# Side-chain replacements in a minibinder against UPF0250 protein HKO88_09215

The surface this binder covered on UPF0250 protein HKO88_09215, from a Xanthomonadales bacterium, ran across several strands, their neighbouring loops and one side of a helix. It offered hydrophobic side chains, scattered charges and exposed backbone near the target's C terminus.

Target sequence: MASVNPPKNTQNEQETLFEFPCKFPVKAMGRDEKSLEALVTGIVLRHAELWMDEPVTTIPSSSGTYLSVTVTIEATSKPQLDRIYQDLTDCEQVLIAL

Starting binder, 80 residues: QMTKEERREFIRAFIENVVEQFLEEPSYYFLLKERVFYNFRRYGFPASFAEEFYKDLSNAPTPEELKKVKKSAIEYIERQ

A model of the two together, with the target as the first chain:
């Protein structure tokens, strides 16, 4: 009869490989223009500060129809990032947050 | 309404940006997992593709290998 005691479990499985605070480029993509950058920037900076004052950048898609906004922040925790992503996902104009 | 072509364009750009982030800082892949699965599901791509793409990223530590992962993923979505 096999023992019901499990083998010794390793609780130290693969740990997260990075530490906070860290530089993190939050990216948001959506349709159209000037309102997108301002909306994304406002959302992200509600929860975080820019990494070393790096400028917000906005790059059009290869088709020119869509924009990708990058706000590079000092990320301080996973919950902070989760709050940022939740607010970006709730924003109608943001179609992809990464 | 997002057309099929618009959906592909967004996902193509998403794939490109994910690969760019891995090139810049590979440790980001832990933080990106949820975003990869969420975005593919949201735009109608199967979880099995998201899983394969994420595994391929995790196993491709060089820029050359990441370029291959990007190309393969883009070819898949162009067929969808």
């Amino acid at each position: 009869m096999a023992s019901v005691n499990p083998p010794k479990n390793t609780q130290n499985e693969q740990e997260t490989l990075f530490e906070f605070p860290c530089k993190f480029p939050v990216k948001a993509m959506g349709r159209d223009e000037k309102s997108l950058e301002a909306l994304v920037t406002g959302i992200v900076l509600r929860h975080a500060e820019l990494w070393m004052d790096e400028p917000v950048t906005t790059i059009p898609s290869s088709s020119g129809t869509y924009l990708s906004v990058t706000v590079t922040i000092e990320a301080t925790s996973k919950p902070q990032l989760d709050r940022i992503y939740q607010d970006l996902t709730d924003c109608e104009q943001v179609l992809i947050a990464l | 309404q997002m057309t099929k072509e618009e959906r592909r364009e967004f996902i193509r750009a998403f794939i490109e940006n994910v690969v760019e982030q891995f090139l810049e800082e590979p440790s980001y892949y832990f933080l990106l997992k949820e975003r990869v699965f969420y975005n593919f599901r949201r735009y109608g791509f199967p979880a099995s593709f998201a899983e394969e793409f994420y595994k391929d990223l995790s196993n491709a530590p060089t820029p050359e290998e990441l370029k291959k992962v990007k190309k393969s993923a883009i070819e898949y979505i162009e067929r969808q």

At the start, binder helix 1 lay across target K27, M29, Y66, I96 and L98, while helix 2 reached from target F18 and K78 to the backbone of L95 and A97. All structures and binding outcomes here were computed, not measured.

## Mutant 1: N to F at position 39

With this replacement, interaction with the target was predicted to be essentially unaffected. In helix 2, binder N39 had hydrogen bonded to the backbone of target A97, whereas phenylalanine rested against target I96. The new packing may have offset the lost bond. The starting design remained the running best.

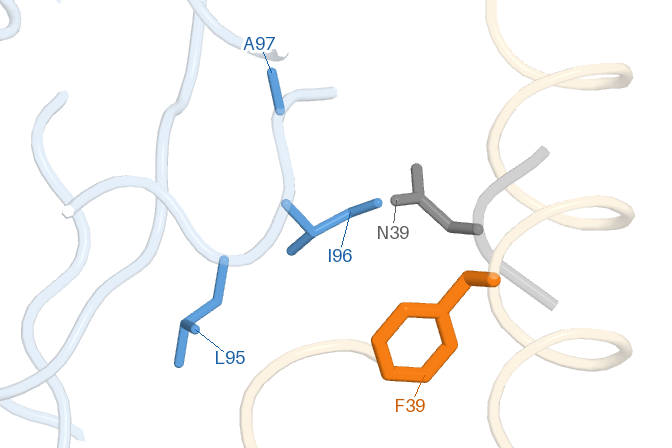
N to F at position 39 beside target L95, I96 and A97, with the old side chain gray, the new one orange and target residues blue. These views use one predicted model apiece and draw its polar contacts as dashes; the discussion ignores those that don't recur across predictions.

## Mutant 2: M to W at position 2, Y to F at position 43

With the running best as the baseline, this pair kept predicted affinity about level. Binder W2 leaned on target L95, which methionine had only brushed. Binder F43 still touched target I96 but lacked the hydroxyl that had bonded to the L95 backbone. The effects may have cancelled or both been small, and neither replacement was kept.

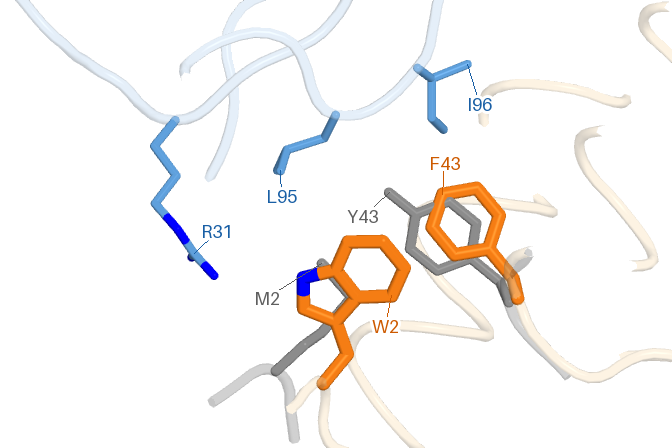
Y to F at position 43 and M to W at position 2, with target R31, L95 and I96.

## Mutant 3: N to M at position 39

Against the running best, methionine here likely lost on binding, and it was dropped. Like phenylalanine, it exchanged the bond to target A97 for contact with I96, so that trade alone cannot explain the loss. Binder E6 also lost its salt bridge to target R31, which may have contributed.

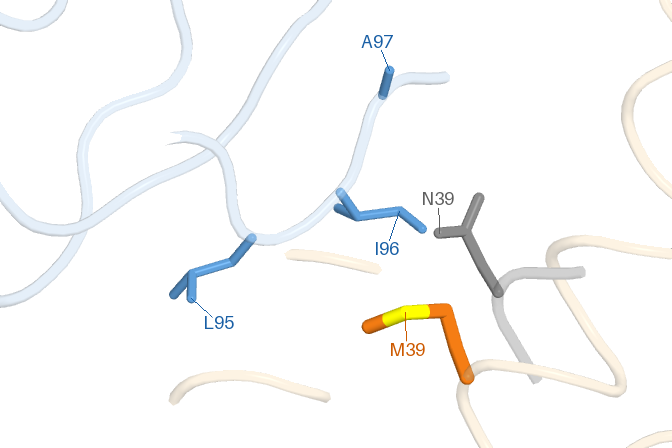
N to M at position 39, with target L95, I96 and A97.

## Mutant 4: L to I at position 31, E to K at position 34, R to I at position 35

Under these helix 2 replacements, modelled interaction was disfavoured. Binder I31 held on to target F18 and F24 but no longer reached K78 or L81. Reversing the charge at 34 removed a salt bridge to target K78, and binder I35 kept target L98 while giving up Y85 and a bond to the A97 backbone. Any of these could have mattered, and none of the replacements stayed.

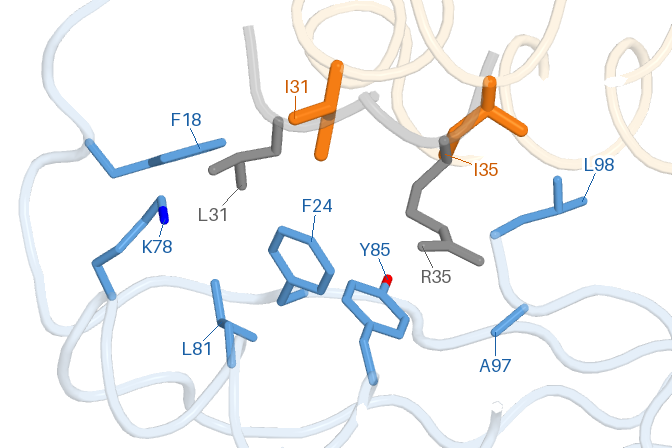
L to I at position 31 and R to I at position 35, with target F18, F24, Y85 and L98.

## Mutant 5: R to F at position 35

This single replacement lowered predicted affinity and was discarded. The ring retained contact with target Y85 but lost L98 and the A97 backbone bond. Arginine probably suited the site because its long stem can pack while its tip donates hydrogen bonds.

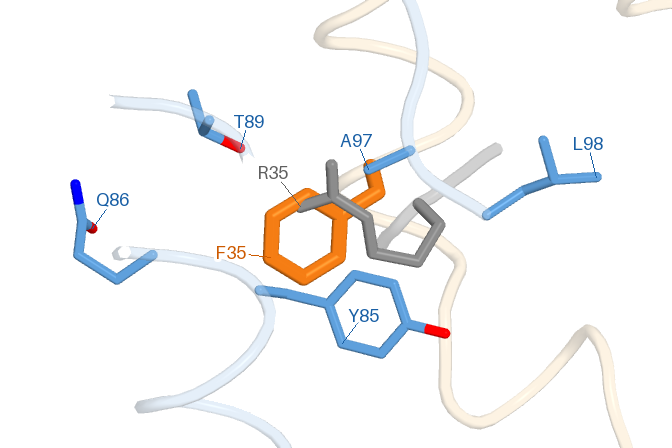
R to F at position 35, with target Y85, T89, A97 and L98.

## Mutant 6: Y to Q at position 28

Against the running best, this loop replacement likely won on binding by a wide margin. Binder Y28 had touched target F18, F24 and P25 and bonded to the K23 backbone, while glutamine kept only F24 and P25. Farther away, binder E9 gained a hydrogen bond to target T65, but the contacts do not readily explain so large a gain. This became the running best.

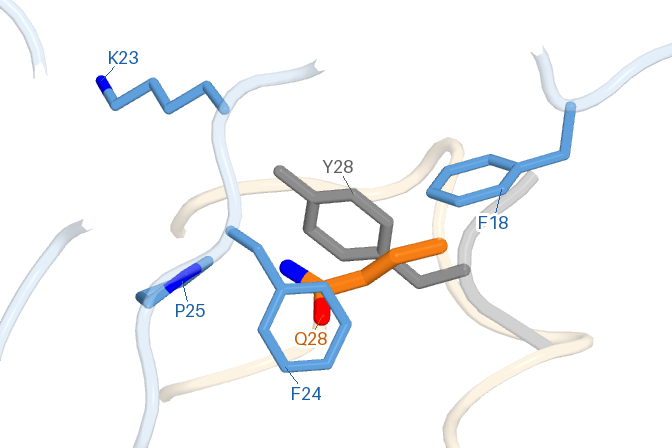
Y to Q at position 28, with target F18, K23, F24 and P25.

## Mutant 7: V to E at position 18, E to F at position 25

With this pair, interaction was predicted to be favoured. Binder position 18 exchanged packing against target L98 for a salt bridge to K27. Binder F25 kept the glutamate's contact with target P25, adding T70 and a backbone hydrogen bond to K27. Charge pairing and extra nonpolar surface may both have helped, though the binder also shifted. Both replacements were carried forward.

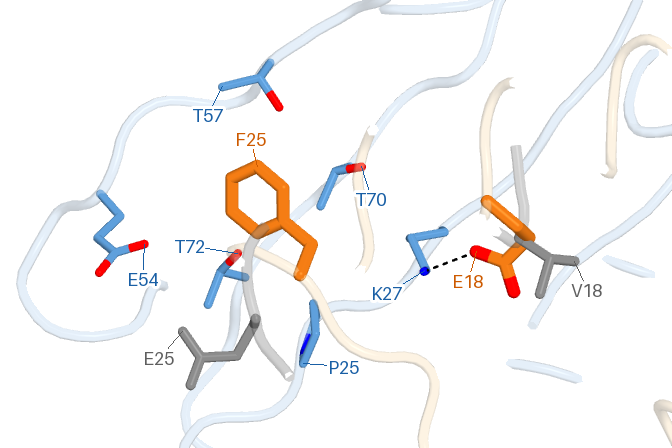
E to F at position 25 and V to E at position 18 near target P25, K27 and T70, with the old binder overlaid on the new pose.

## Mutant 8: F to L at position 10, L to R at position 32

Relative to the running best, these replacements raised predicted affinity. Binder L10 met the same target cluster as phenylalanine: M29, Y66, L95 and I96. Binder L32 had touched target F24, Y85 and L98, whereas arginine found no lasting partner. The binder moved again, its E6 gaining a salt bridge to target R31 as its E18 lost the one to K27. Leucine may have fitted the cluster more comfortably, but neither replacement was tested alone. Both were kept.

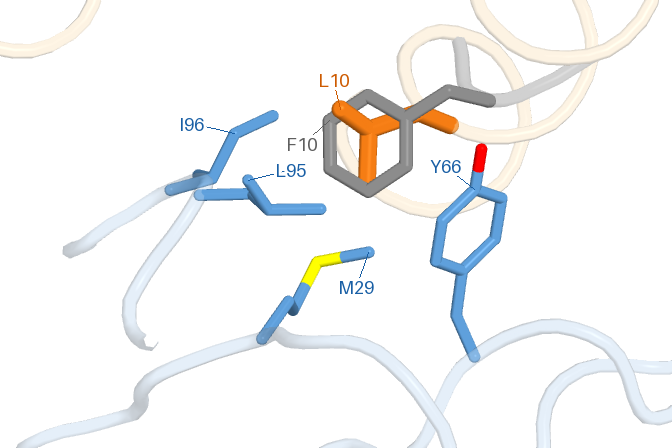
F to L at position 10, with target M29, Y66, L95 and I96.

## Mutant 9: M to I at position 2, A to Y at position 13, F to I at position 14

This trio likely lost on binding to the running best. Binder position 2 stayed peripheral, and I14 retained target I96 and L98. Where alanine had hardly reached the target, binder Y13 pressed against M29, S68 and I96 and hydrogen bonded to S68. The binder shifted, so that bulk may have displaced it despite the added contacts. The set was dropped.

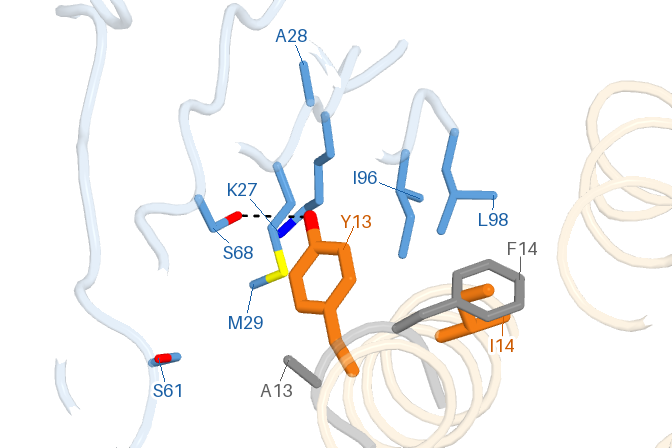
A to Y at position 13 and F to I at position 14, with target M29, S68, I96 and L98.

## Mutant 10: L to V at position 10, L to I at position 31, R to A at position 35

Here, computed interaction was strongly disfavoured. Binder V10 no longer reached target M29, and binder I31 left target F18, F20, F24 and K78 for L98. Binder A35 also met target L98, losing Y85 and the bonds to T89 and A97. Shorter or beta-branched side chains probably loosened both helices as the binder repositioned. Nothing was retained.

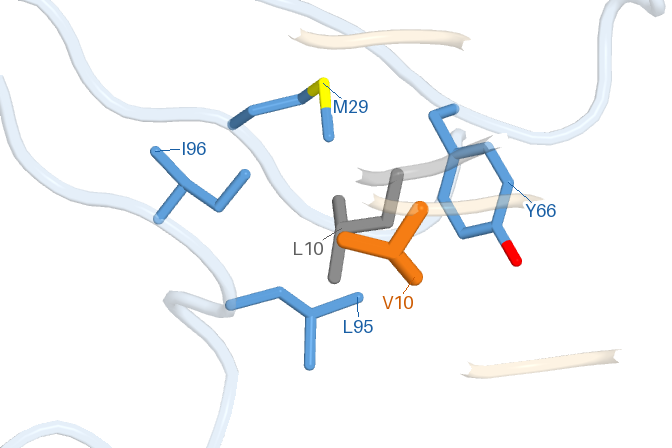
L to V at position 10, with target M29, Y66, L95 and I96.

## Mutant 11: N to L at position 17, Y to M at position 43

Compared with the running best, this pair lowered expected affinity and was set aside. Binder L17 lay against target K27, M29 and L98 but could not reproduce asparagine's hydrogen bond to K27. Binder M43 merely grazed target I96, losing tyrosine's packing and its bond to the L95 backbone. The added hydrophobic contact apparently did not cover those losses.

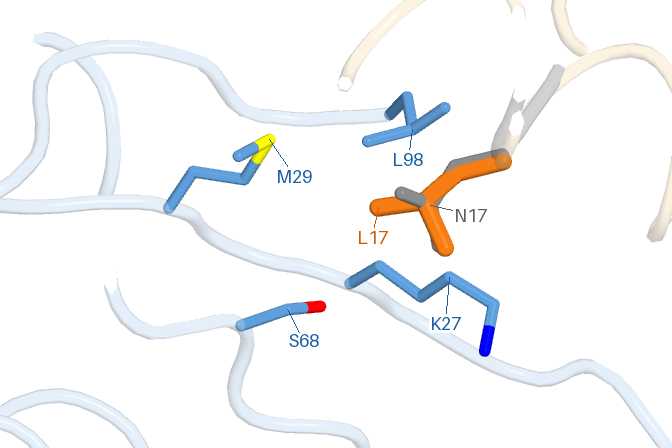
N to L at position 17, with target K27, M29, S68 and L98.

## Mutant 12: I to W at position 11, Q to W at position 21

Against the running best, the two tryptophans likely lost heavily on binding. Binder position 11 went from skimming target I96 to no stable contact. Binder W21 kept target P25, bonded to its backbone and swapped K27 for F24. Meanwhile, binder Y43 stopped packing against target L95 and I96, suggesting that the large rings disturbed the wider fit. Neither was kept.

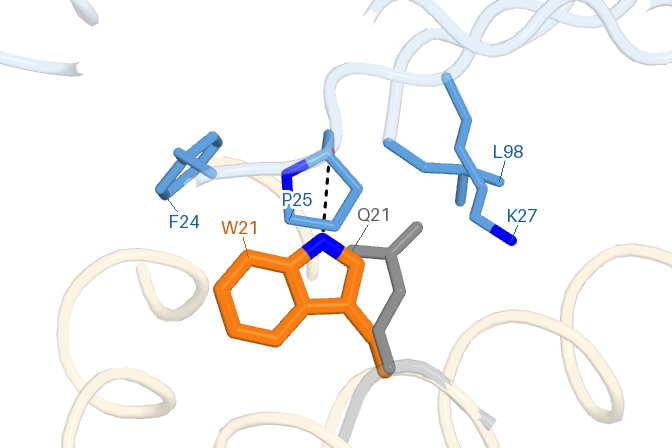
Q to W at position 21, with target F24, P25, K27 and L98.

## Mutant 13: E to F at position 9, L to F at position 31

With these phenylalanines, interaction was predicted to be disfavoured. Binder F9 spread over target S61, S63 and Y66 but forfeited glutamate's hydrogen bond to T65. Binder F31 exchanged target F20 for L81, and binder Q21 came away from target P25 and K27. Those losses may have outweighed the new packing, and the running best stood.

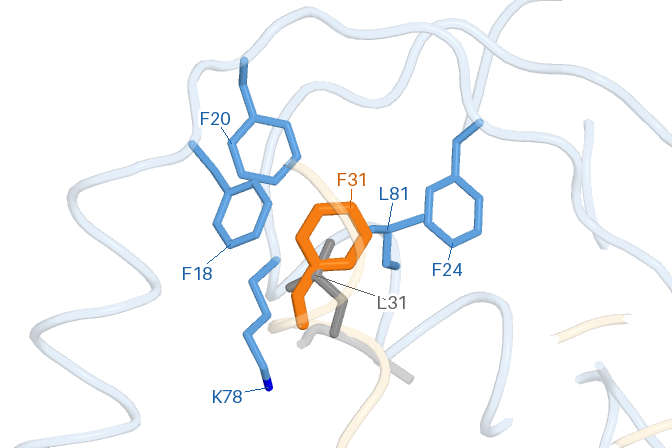
L to F at position 31, with target F18, F20, F24, K78 and L81.

## Mutant 14: E to K at position 6, R to Y at position 7, L to A at position 10

These replacements sharply lowered predicted affinity and were rejected. Binder K6 lost the salt bridge to target R31 and the backbone bond to Y66, while binder Y7 lost arginine's faint contact with Y66. Of leucine's target cluster, binder A10 reached only I96. The binder shifted, plausibly through both the charge reversal and the underfilled hydrophobic site.

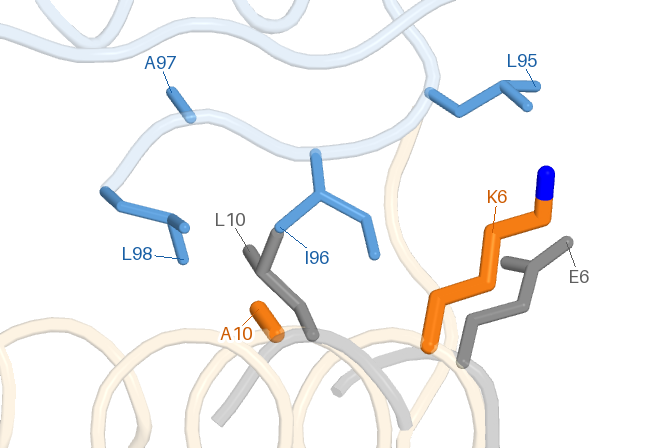
L to A at position 10 and E to K at position 6 near target L95 through L98, with the old binder overlaid on the new pose.

## Mutant 15: A to G at position 13, K to R at position 33, F to Q at position 45

Against the running best, this set likely won on binding. Binder G13 only brushed target M29, much as alanine had, and positions 33 and 45 had no lasting target contact before or after. Binder N17 moved its hydrogen bond from target K27 to S68, but the contacts leave the gain largely unexplained. All three were carried forward.

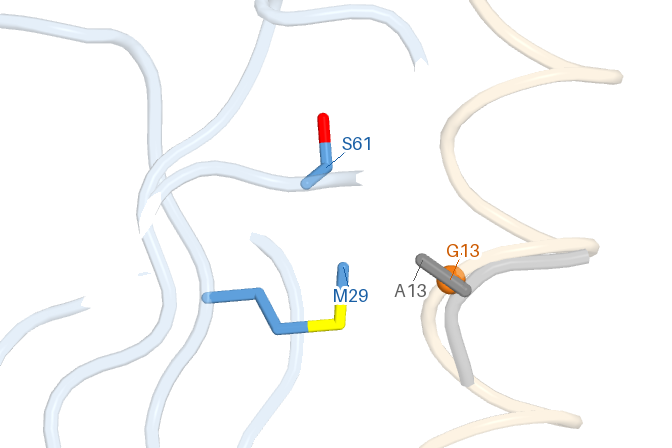
A to G at position 13, with target M29 and S61.

## Mutant 16: L to Y at position 10, F to L at position 14

Under this pair, modelled interaction was strongly disfavoured. Binder Y10 touched the same target residues as leucine, but binder L14 lost the ring's packing against target I96 and L98, only skimming M29 and L98. The binder moved, perhaps from crowding at 10, a gap at 14, or both. Neither replacement was kept.

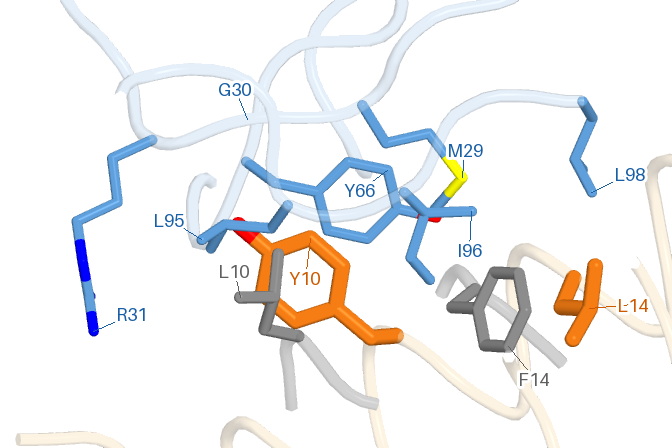
L to Y at position 10 and F to L at position 14, with target M29, Y66, L95, I96 and L98.

## The final design and what this target wanted

Mutant 15 was the overall best, with a confidently modelled interface and far better predicted binding than the start. It carried the new residues L10, G13, E18, F25, Q28, R32, R33 and Q45.

Final binder: QMTKEERRELIRGFIENEVEQFLEFPSQYFLRRERVFYNFRRYGQPASFAEEFYKDLSNAPTPEELKKVKKSAIEYIERQ

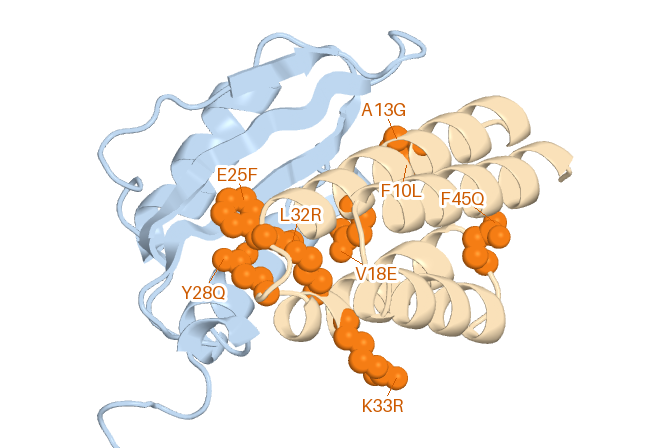
The whole final complex, with the target pale blue, the binder pale orange and side chains that differ from the start as orange spheres.

On binder helix 1, the predictions favoured designs with leucine at 10 against target M29, Y66, L95 and I96, phenylalanine at 14 over I96 and L98, and a small residue at 13. Polar binder residues surrounded this core, with E6 paired to target R31, E9 bonded to T65, and N17 and Q21 beside K27. In the binder loop, glutamine over tyrosine at 28 was the only gain traced to a single replacement, while F25 against target P25 arrived in a pair.

On helix 2, the favoured designs kept leucine at 31 against target F18, F20 and F24, and an acid at 34 facing K78. Binder R35, N39, R42 and Y43 supplied hydrogen bonds to the backbone of target L95 and A97, although mutants with phenylalanine at 39 or 43 tied.

The predictions argued directly against phenylalanine at binder position 35 and methionine at 39. With less certainty, since the replacements came in groups, they also argued against going smaller than leucine at 10, removing the ring at 14, replacing L31, reversing the charge at 6 or 34, and placing bulky aromatics at 13 or 21.